Mutating a nanobody against a bacterial EFTu/EF1A domain protein

The target was a bacterial translation elongation factor EFTu/EF1A C-terminal domain-containing protein.

Target sequence: MMKPEAIIHVRFLTTDEGGRKSPISGERYGCPVMVGSDGYDCRFVLSDILFELGKEYDIPIKFLNPNIAFQHLQVGTEISLWEGKTIGIGKVVKLISNEED

Starting nanobody, numbered sequentially rather than by an antibody scheme: QVQLVESGGGLVQPGGSLRLSCAASGSISRDYVYGWYRQAPGKQRELVAHISGYGFPYYADSVKGRFTISRDNAKNTVYLQMNSLKPEDTAVYYCNESDWWRFSLGDDGGGEYDSWGQGTQVTVSS

Backbone model:
């Protein structure tokens, strides 16, 4: 089991808002978490993923480079999810790291 | 099985520039992280830079601001532009392809299943 490194609260944009054409579904998903123009690649630490457009979710994530991500993210940081365009907006709800144990 | 071939190394004076290329035998993939590592004689191999499938780079502190990693998916090639070179940058530079998704799913093979190039020598001296 993968241990998550953060929990984010995210609303997925609707297609009319410029988001995805279809829900996120499958067994694997990841994208950059954006703070301004800076991106921090992550993967969703879940199985059997289905995220509907226009809905809000608490999502456990793991970062490609957690040391860099933790330097730039804190609880409450406003973020977006990005697939070459913004597909979701939200914030960091929890950080899970050894230094914050 | 992907093969990675580095090129562009050489001898350069301090302050000079080099551009390393890493050609992949197959299409480079968004599911993989591509990186440049270096190893000086008697030292452990260290990460220099990596670039994600979405094109976001990471740099070691020692090279930040001087080196730029990039990828060209149409050419199946990853680049490292090295500017303001210092004698401390002297090393063999290796290209790496890593599938952290597969290993992150509980297979602790770590680095063992990475693909590595043969390396290209960079020497910075007057």
């Amino acid at each position: 089991m993968m241990k998550p490194e953060a929990i984010i609260h995210v609303r997925f944009l609707t297609t009319d808002e410029g988001g995805r054409k279809s829900p996120i579904s499958g067994e694997r998903y990841g994208c950059p978490v954006m703070v301004g123009s800076d991106g921090y690649d992550c993967r969703f630490v879940l199985s059997d993923i289905l995220f509907e457009l226009g809905k809000e979710y608490d999502i456990p994530i793991k970062f490609l480079n957690p040391n860099i991500a933790f330097q730039h993210l804190q609880v409450g940081t406003e973020i977006s999810l990005w697939e070459g365009k913004t597909i979701g907006i939200g914030k960091v709800v929890k950080l899970i790291s050894n230094e914050e144990d | 099985q992907v093969q990675l071939v580095e090129s562009g190394g050489g001898l350069v004076q301090p302050g000079g520039s080099l551009r390393l290329s890493c050609a992949a035998s197959g299409s480079i993939s968004r599911d993989y992280v591509y990186g440049w590592y270096r190893q000086a004689p008697g030292k452990q191999r260290e990460l220099v830079a990596h670039i994600s499938g979405y094109g976001f780079p990471y740099y070691a502190d020692s090279v930040k601001g001087r080196f730029t990693i990039s990828r060209d998916n149409a050419k199946n090639t990853v680049y490292l532009q090295m500017n303001s070179l210092k004698p401390e940058d002297t090393a063999v530079y290796y290209c790496n392809e890593s599938d952290w998704w597969r290993f992150s799913l509980g297979d602790d093979g770590g680095g063992e299943y990475d693909s590595w190039g043969q390396g290209t020598q960079v020497t910075v001296s007057s």

All structures and binding outcomes here were computed predictions, untested by experiment.

Round 1 combined S52V, W100T and R102Y. In the starting nanobody, S52 in CDR2 hydrogen-bonded to target D41, while in CDR3, W100 lay against target C42, R43 and L64 and R102 grazed target R28. Predicted affinity was lower, and the starting design remained the current lead. The variant could not be placed reliably on the target. Losing the serine hydroxyl or the broad tryptophan ring could each have been responsible.

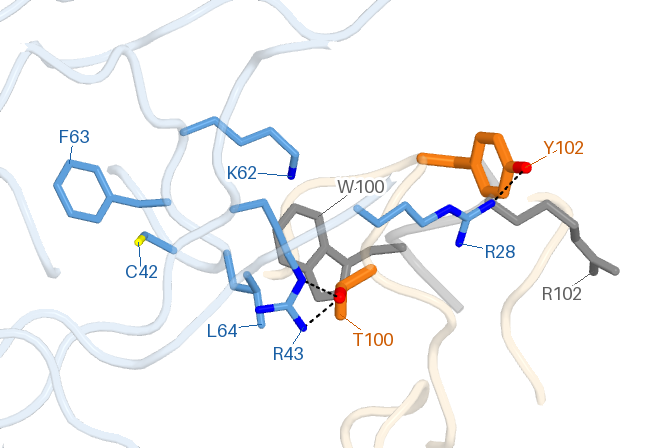
W100T and R102Y are shown with old side chains in gray, new ones in orange and target residues, including R28, R43 and L64, in blue. Each close-up shows one of several predicted models, with close polar atoms joined by dashes; the text counts only contacts that most of the models share.

Round 2 changed two of the same residues with S52Y and W100L, again replacing the partners of target D41 and of target C42, R43 and L64. This variant was expected to be a weaker binder and was dropped. It had no dependable binding pose. Tyrosine may have been too bulky beside target D41, although its effect could not be separated from that of the leucine.

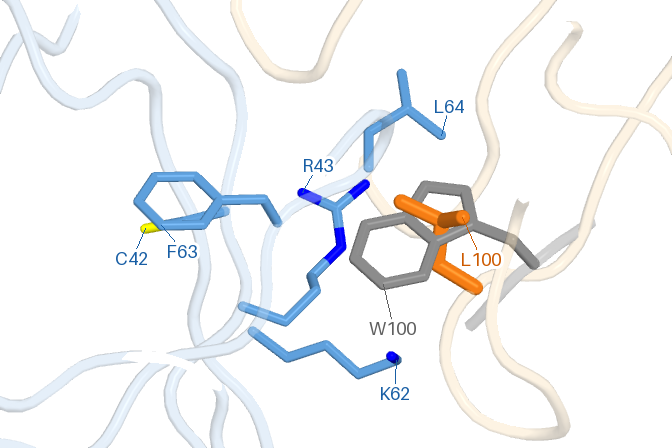
W100L is shown beside target C42, R43 and L64.

Round 3 introduced Y54G and S104G. Binder Y54 rested on target C31, P32, W82 and E83, whereas S104 only brushed target M2. Predicted affinity fell, and neither mutation was kept. No convincing complex emerged, probably because glycine removed a well-packed ring, though two new glycines could also have loosened the loops.

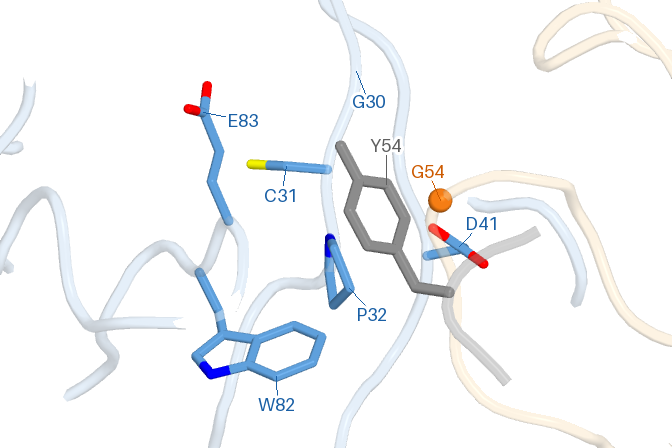
Y54G is shown with target C31, P32, W82 and E83.

Round 4 made W100M alone, replacing the ring that lay on target C42, R43 and L64. The variant was expected to be a stronger binder and became the current lead. M100 packed against target R43 and formed a backbone hydrogen bond with it. A slender, flexible side chain may have let the loop settle closer while still covering the nonpolar stem of the arginine.

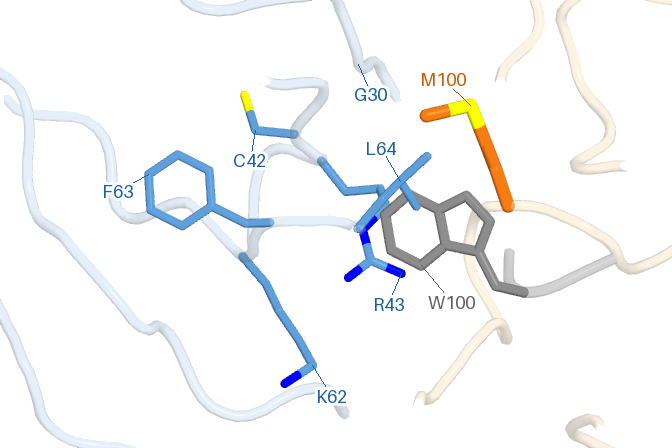
W100M is shown next to target C42, R43 and L64.

Round 5 brought together F56L, F103I and D108Y. Binder F56 touched target P32, M34, G39 and W82. Binder F103 touched target L64 and made a backbone hydrogen bond to target R43, while D108 had no lasting contact. Predicted affinity was essentially unchanged, so the current lead stayed. L56 retained only target P32 and G39, and I103 only target L64, but Y108 lay against target L64 and N65 and hydrogen-bonded to the L64 backbone. Gains and losses may have cancelled.

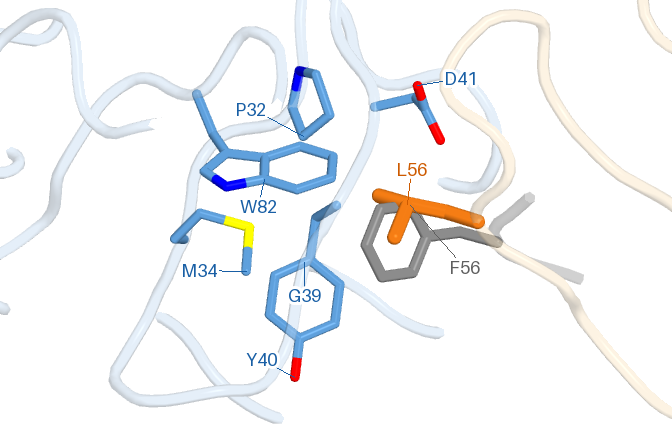
F56L is shown among target P32, M34, G39 and W82.

Round 6 paired H50D with D99V. Binder H50 lightly touched target N65, and D99 formed a salt bridge with target R28. Predicted affinity was much lower, and the pair was discarded. The variant lacked a reliable pose. Valine could not preserve the salt bridge, and an aspartate near the nonpolar target L64 may have been costly to bury.

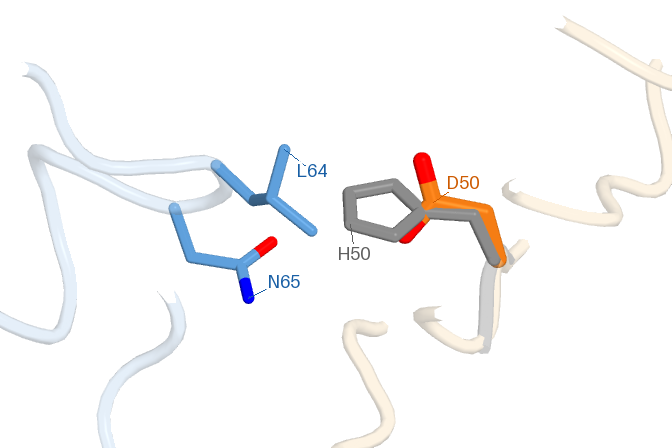
H50D is shown near target L64 and N65, with the variant laid onto the earlier design's pose.

Round 7 tested R30T and S104L at two positions without persistent target contacts. The variant was expected to bind about as well as the current lead and was not adopted. T30 made no stable contact, and L104 just reached target M2. Binder F103 gave up its backbone bond to target R43 and its contact with L64, packing instead against target M2, R43 and K62, in what seemed an even exchange.

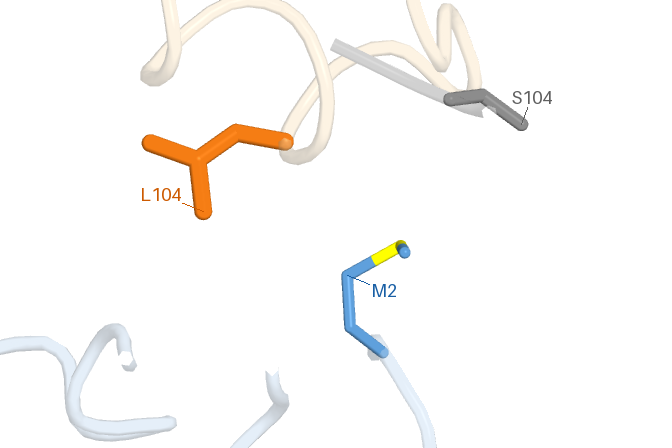
S104L is shown near target M2, with the old binder laid onto the new pose.

Round 8 combined F103I and S104L. Binder F103 engaged target R43 and L64, while S104 had no regular partner. Predicted affinity again stayed about level, leaving the current lead in place. I103 kept the contact with target L64, L104 met target R43, K62 and F63, and binder L105 reached target M2. However, M100 lost its backbone bond to target R43, which may have offset the added packing.

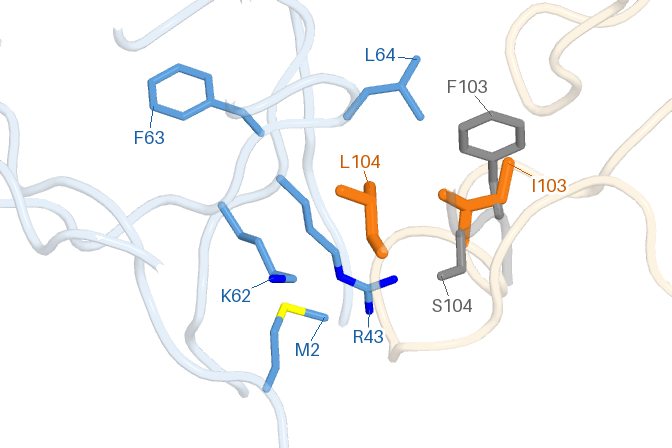
S104L and F103I are shown with target R43, K62, F63 and L64, with the old binder laid onto the new pose.

Round 9 joined F56L to L105R. Binder F56 covered target P32, M34, G39 and W82, and L105 skimmed target L64, N65 and P66. Predicted affinity was higher, and both mutations entered the current lead alongside W100M. L56 sat on target P32, G39 and D41, while R105 found no consistent partner. Binder Y54 gained a hydrogen bond to the backbone of target G30, and V33 lost contact with target L64. The smaller leucine may have let Y54 shift, and arginine may have suited an exposed site, but neither mutation was tested alone.

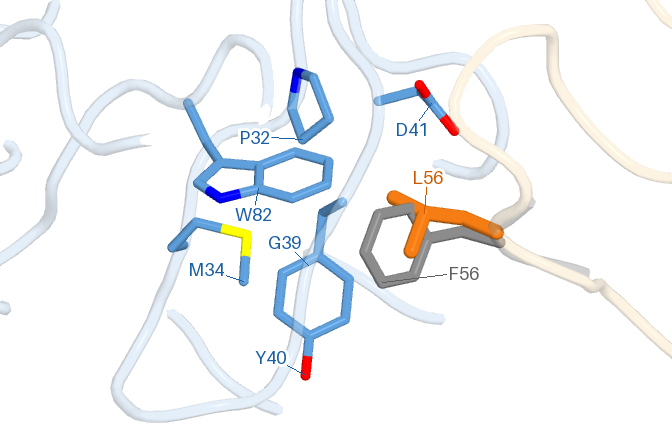
F56L is shown with target P32, M34, G39, D41 and W82.

Round 10 made L56E and Y58N in CDR2. Binder L56 contacted target P32, G39 and D41, and Y58 leaned on target N65 and I68. The result was expected to be a far weaker binder and was set aside. No trustworthy pose was found. Glutamate probably clashed in charge with target D41, while asparagine offered little nonpolar surface to target I68.

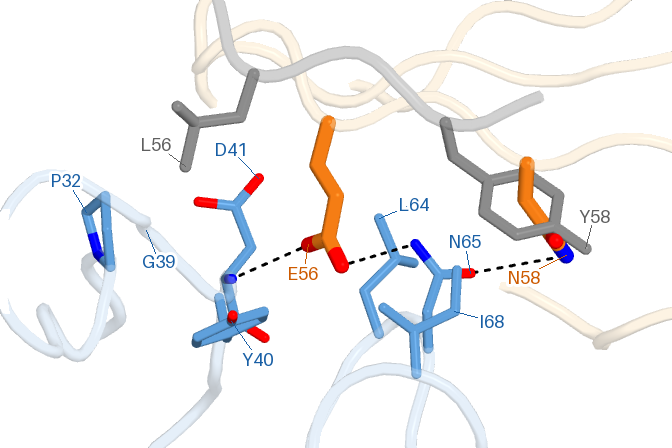
L56E and Y58N are shown near target P32, D41, N65 and I68.

Round 11 tested M100E alone, changing the residue that packed against target R43 and shared a backbone bond with it. Predicted affinity dropped sharply, so methionine stayed. Although a salt bridge to the arginine might have seemed possible, the variant had no well-defined pose. The site also bordered target D41 and L64, so it probably disfavored a partly buried negative charge.

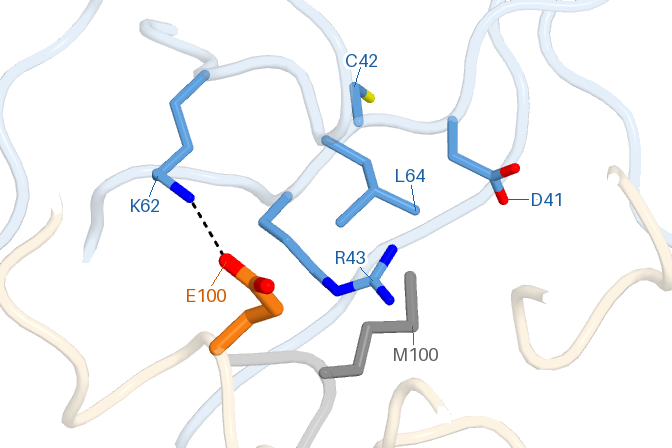
M100E is shown beside target D41, R43 and L64.

Round 12 repeated F103I and S104L on the current lead, where F103 touched target L64 and S104 had no firm contact. This time the variant was expected to be a stronger binder, and both mutations were kept. I103 held target L64, and L104 lay against target M2, R43 and K62, presumably using their nonpolar stretches. In CDR1, R30 gained a backbone hydrogen bond and D31 a salt bridge, both to target R43, and V33 returned to target L64. Binder D99 lost its salt bridge to target R28, and M100 its backbone bond. The contrast with round 8 suggested that the pair's benefit depended on F56L, L105R or both.

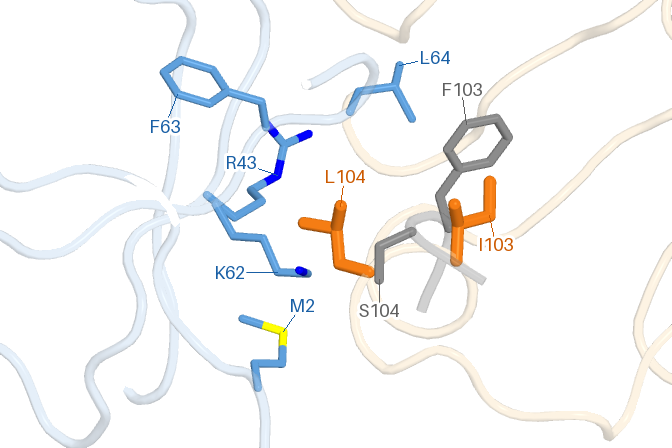
S104L and F103I are shown against target M2, R43, K62 and L64.

Round 13 introduced I28F, R30T and R102E. Binder R30 made a backbone hydrogen bond to target R43, while I28 and R102 had no sustained contacts. Predicted affinity rose, and this variant became the current lead. T30 preserved the bond, and neither F28 nor E102 engaged the target, so the contacts did not explain the gain.

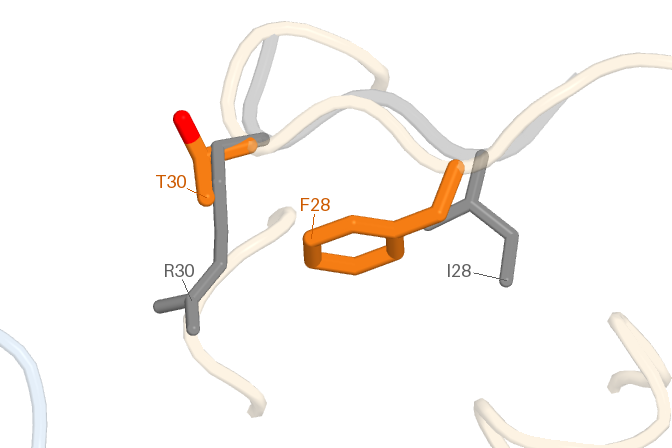
R30T and I28F are shown with no target residue close enough to be drawn.

Round 14 made the single mutation Y58H, where the tyrosine rested on target N65 and I68. The variant was expected to be a weaker binder, and tyrosine was retained. H58 touched the same residues, but its smaller, more polar ring probably covered them less well.

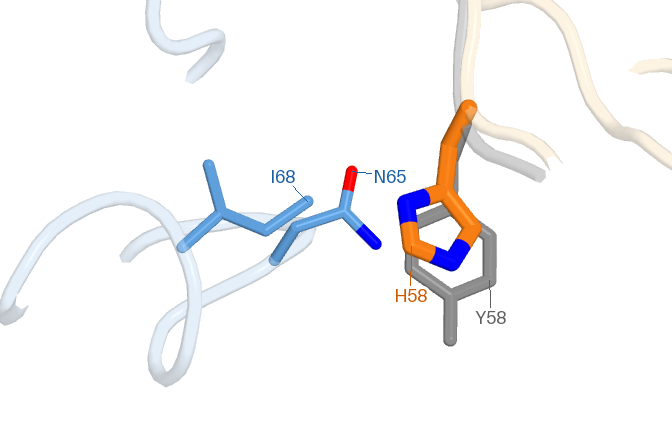
Y58H is shown beside target N65 and I68.

Round 15 combined Y54W and L56I. Binder Y54 hydrogen-bonded to the backbone of target G30 and lay on target C31, P32 and W82, while L56 touched target P32, G39 and D41. Predicted affinity was far lower, and the current lead stood. I56 kept the same partners, but W54 contacted only target P32 and E83, without the hydrogen bond. Binder T30 also lost its bond to target R43, and S52 its packing against target D41. The larger ring may have fitted poorly and displaced its neighbors, though isoleucine could have contributed.

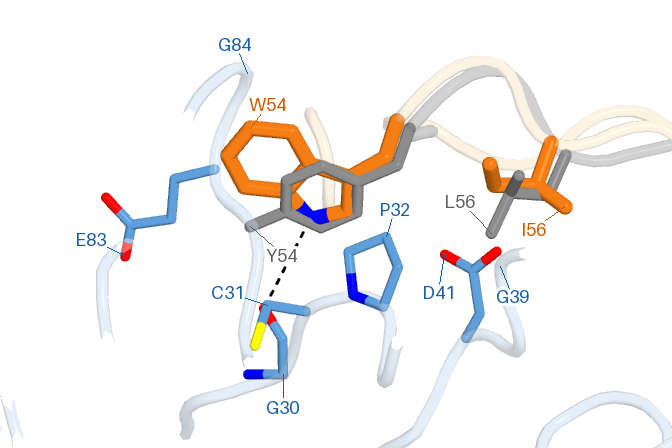
Y54W and L56I are shown with target G30, P32, D41 and E83.

Round 16 tested V33L, Y54F and W101F. Binder V33 touched target L64, Y54 bonded to target G30 beside C31, P32 and W82, and W101 spread over target M2, R28, Y29 and R43. The variant was expected to be a much weaker binder and was rejected. All three new residues kept the old packing partners, but F54 lacked the hydroxyl for the hydrogen bond. Binder T30 lost its bond to target R43, and S52 and L56 their packing against target D41. New contacts, including salt bridges from binder D31 and D99 to target R28, did not compensate. The missing hydroxyl was a plausible cause, but it was not isolated.

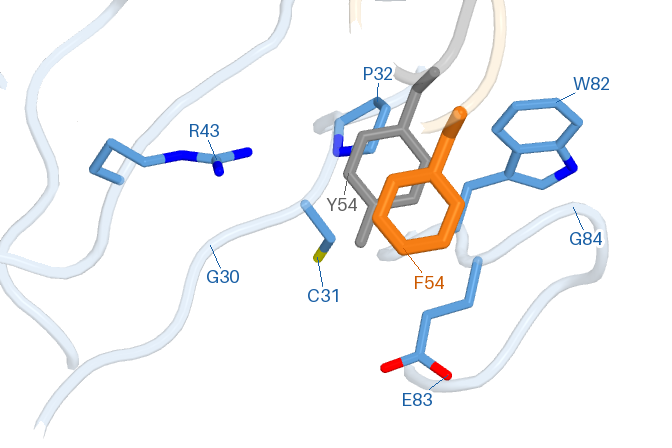
Y54F is shown near target G30, C31, P32 and W82.

Round 17 paired S52T with Y54G. Binder S52 packed against and hydrogen-bonded to target D41, and Y54 engaged target G30, C31, P32 and W82. Predicted affinity fell steeply, and neither mutation was carried forward. As in round 3, glycine at position 54 came with no credible pose, which pointed to the lost tyrosine. The extra methyl group of threonine may also have crowded target D41.

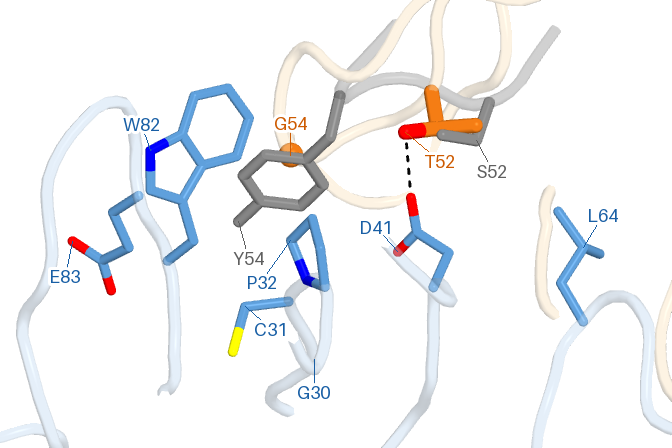
Y54G and S52T are shown with target G30, P32, D41 and W82.

The best design came from round 13 and carried I28F, R30T, F56L, W100M, R102E, F103I, S104L and L105R. Its interface was modelled with confidence, and its predicted affinity was far higher than that of the starting nanobody.

Final sequence: QVQLVESGGGLVQPGGSLRLSCAASGSFSTDYVYGWYRQAPGKQRELVAHISGYGLPYYADSVKGRFTISRDNAKNTVYLQMNSLKPEDTAVYYCNESDMWEILRGDDGGGEYDSWGQGTQVTVSS

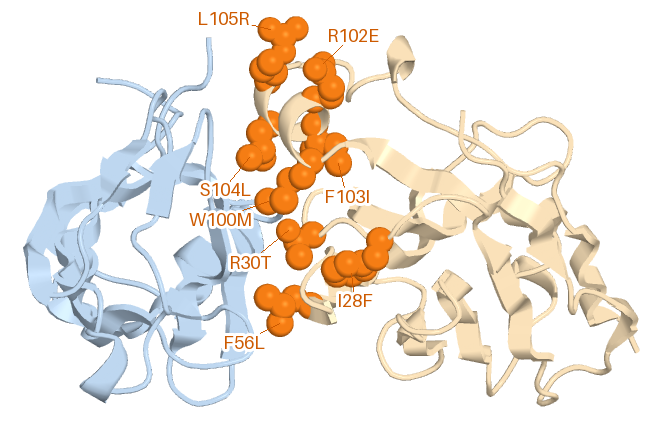
The whole final complex is shown with the target in pale blue, the binder in pale orange and side chains that differ from the start as orange spheres.

Overall, the predictions favored a CDR2 with a small hydrogen-bonding serine at 52 facing target D41, a tyrosine at 54 offering its ring to target P32 and W82 and a hydrogen bond to target G30, and a tyrosine at 58 over target N65 and I68. Leucine served at binder position 56. Around target R43 and L64, they favored nonpolar side chains, with methionine at 100 and, in the right background, isoleucine at 103 together with leucine at 104. Binder W101, T30 and D31 helped surround target R43 through packing, a backbone bond and a salt bridge, respectively, while binder V33 and H50 covered target L64.

The predictions disfavored glutamate at binder position 100 and histidine at 58. Less certainly, because these mutations came in combinations, they also argued against acidic residues at 50 or 56, larger side chains at 52 and replacing the tyrosine at 54.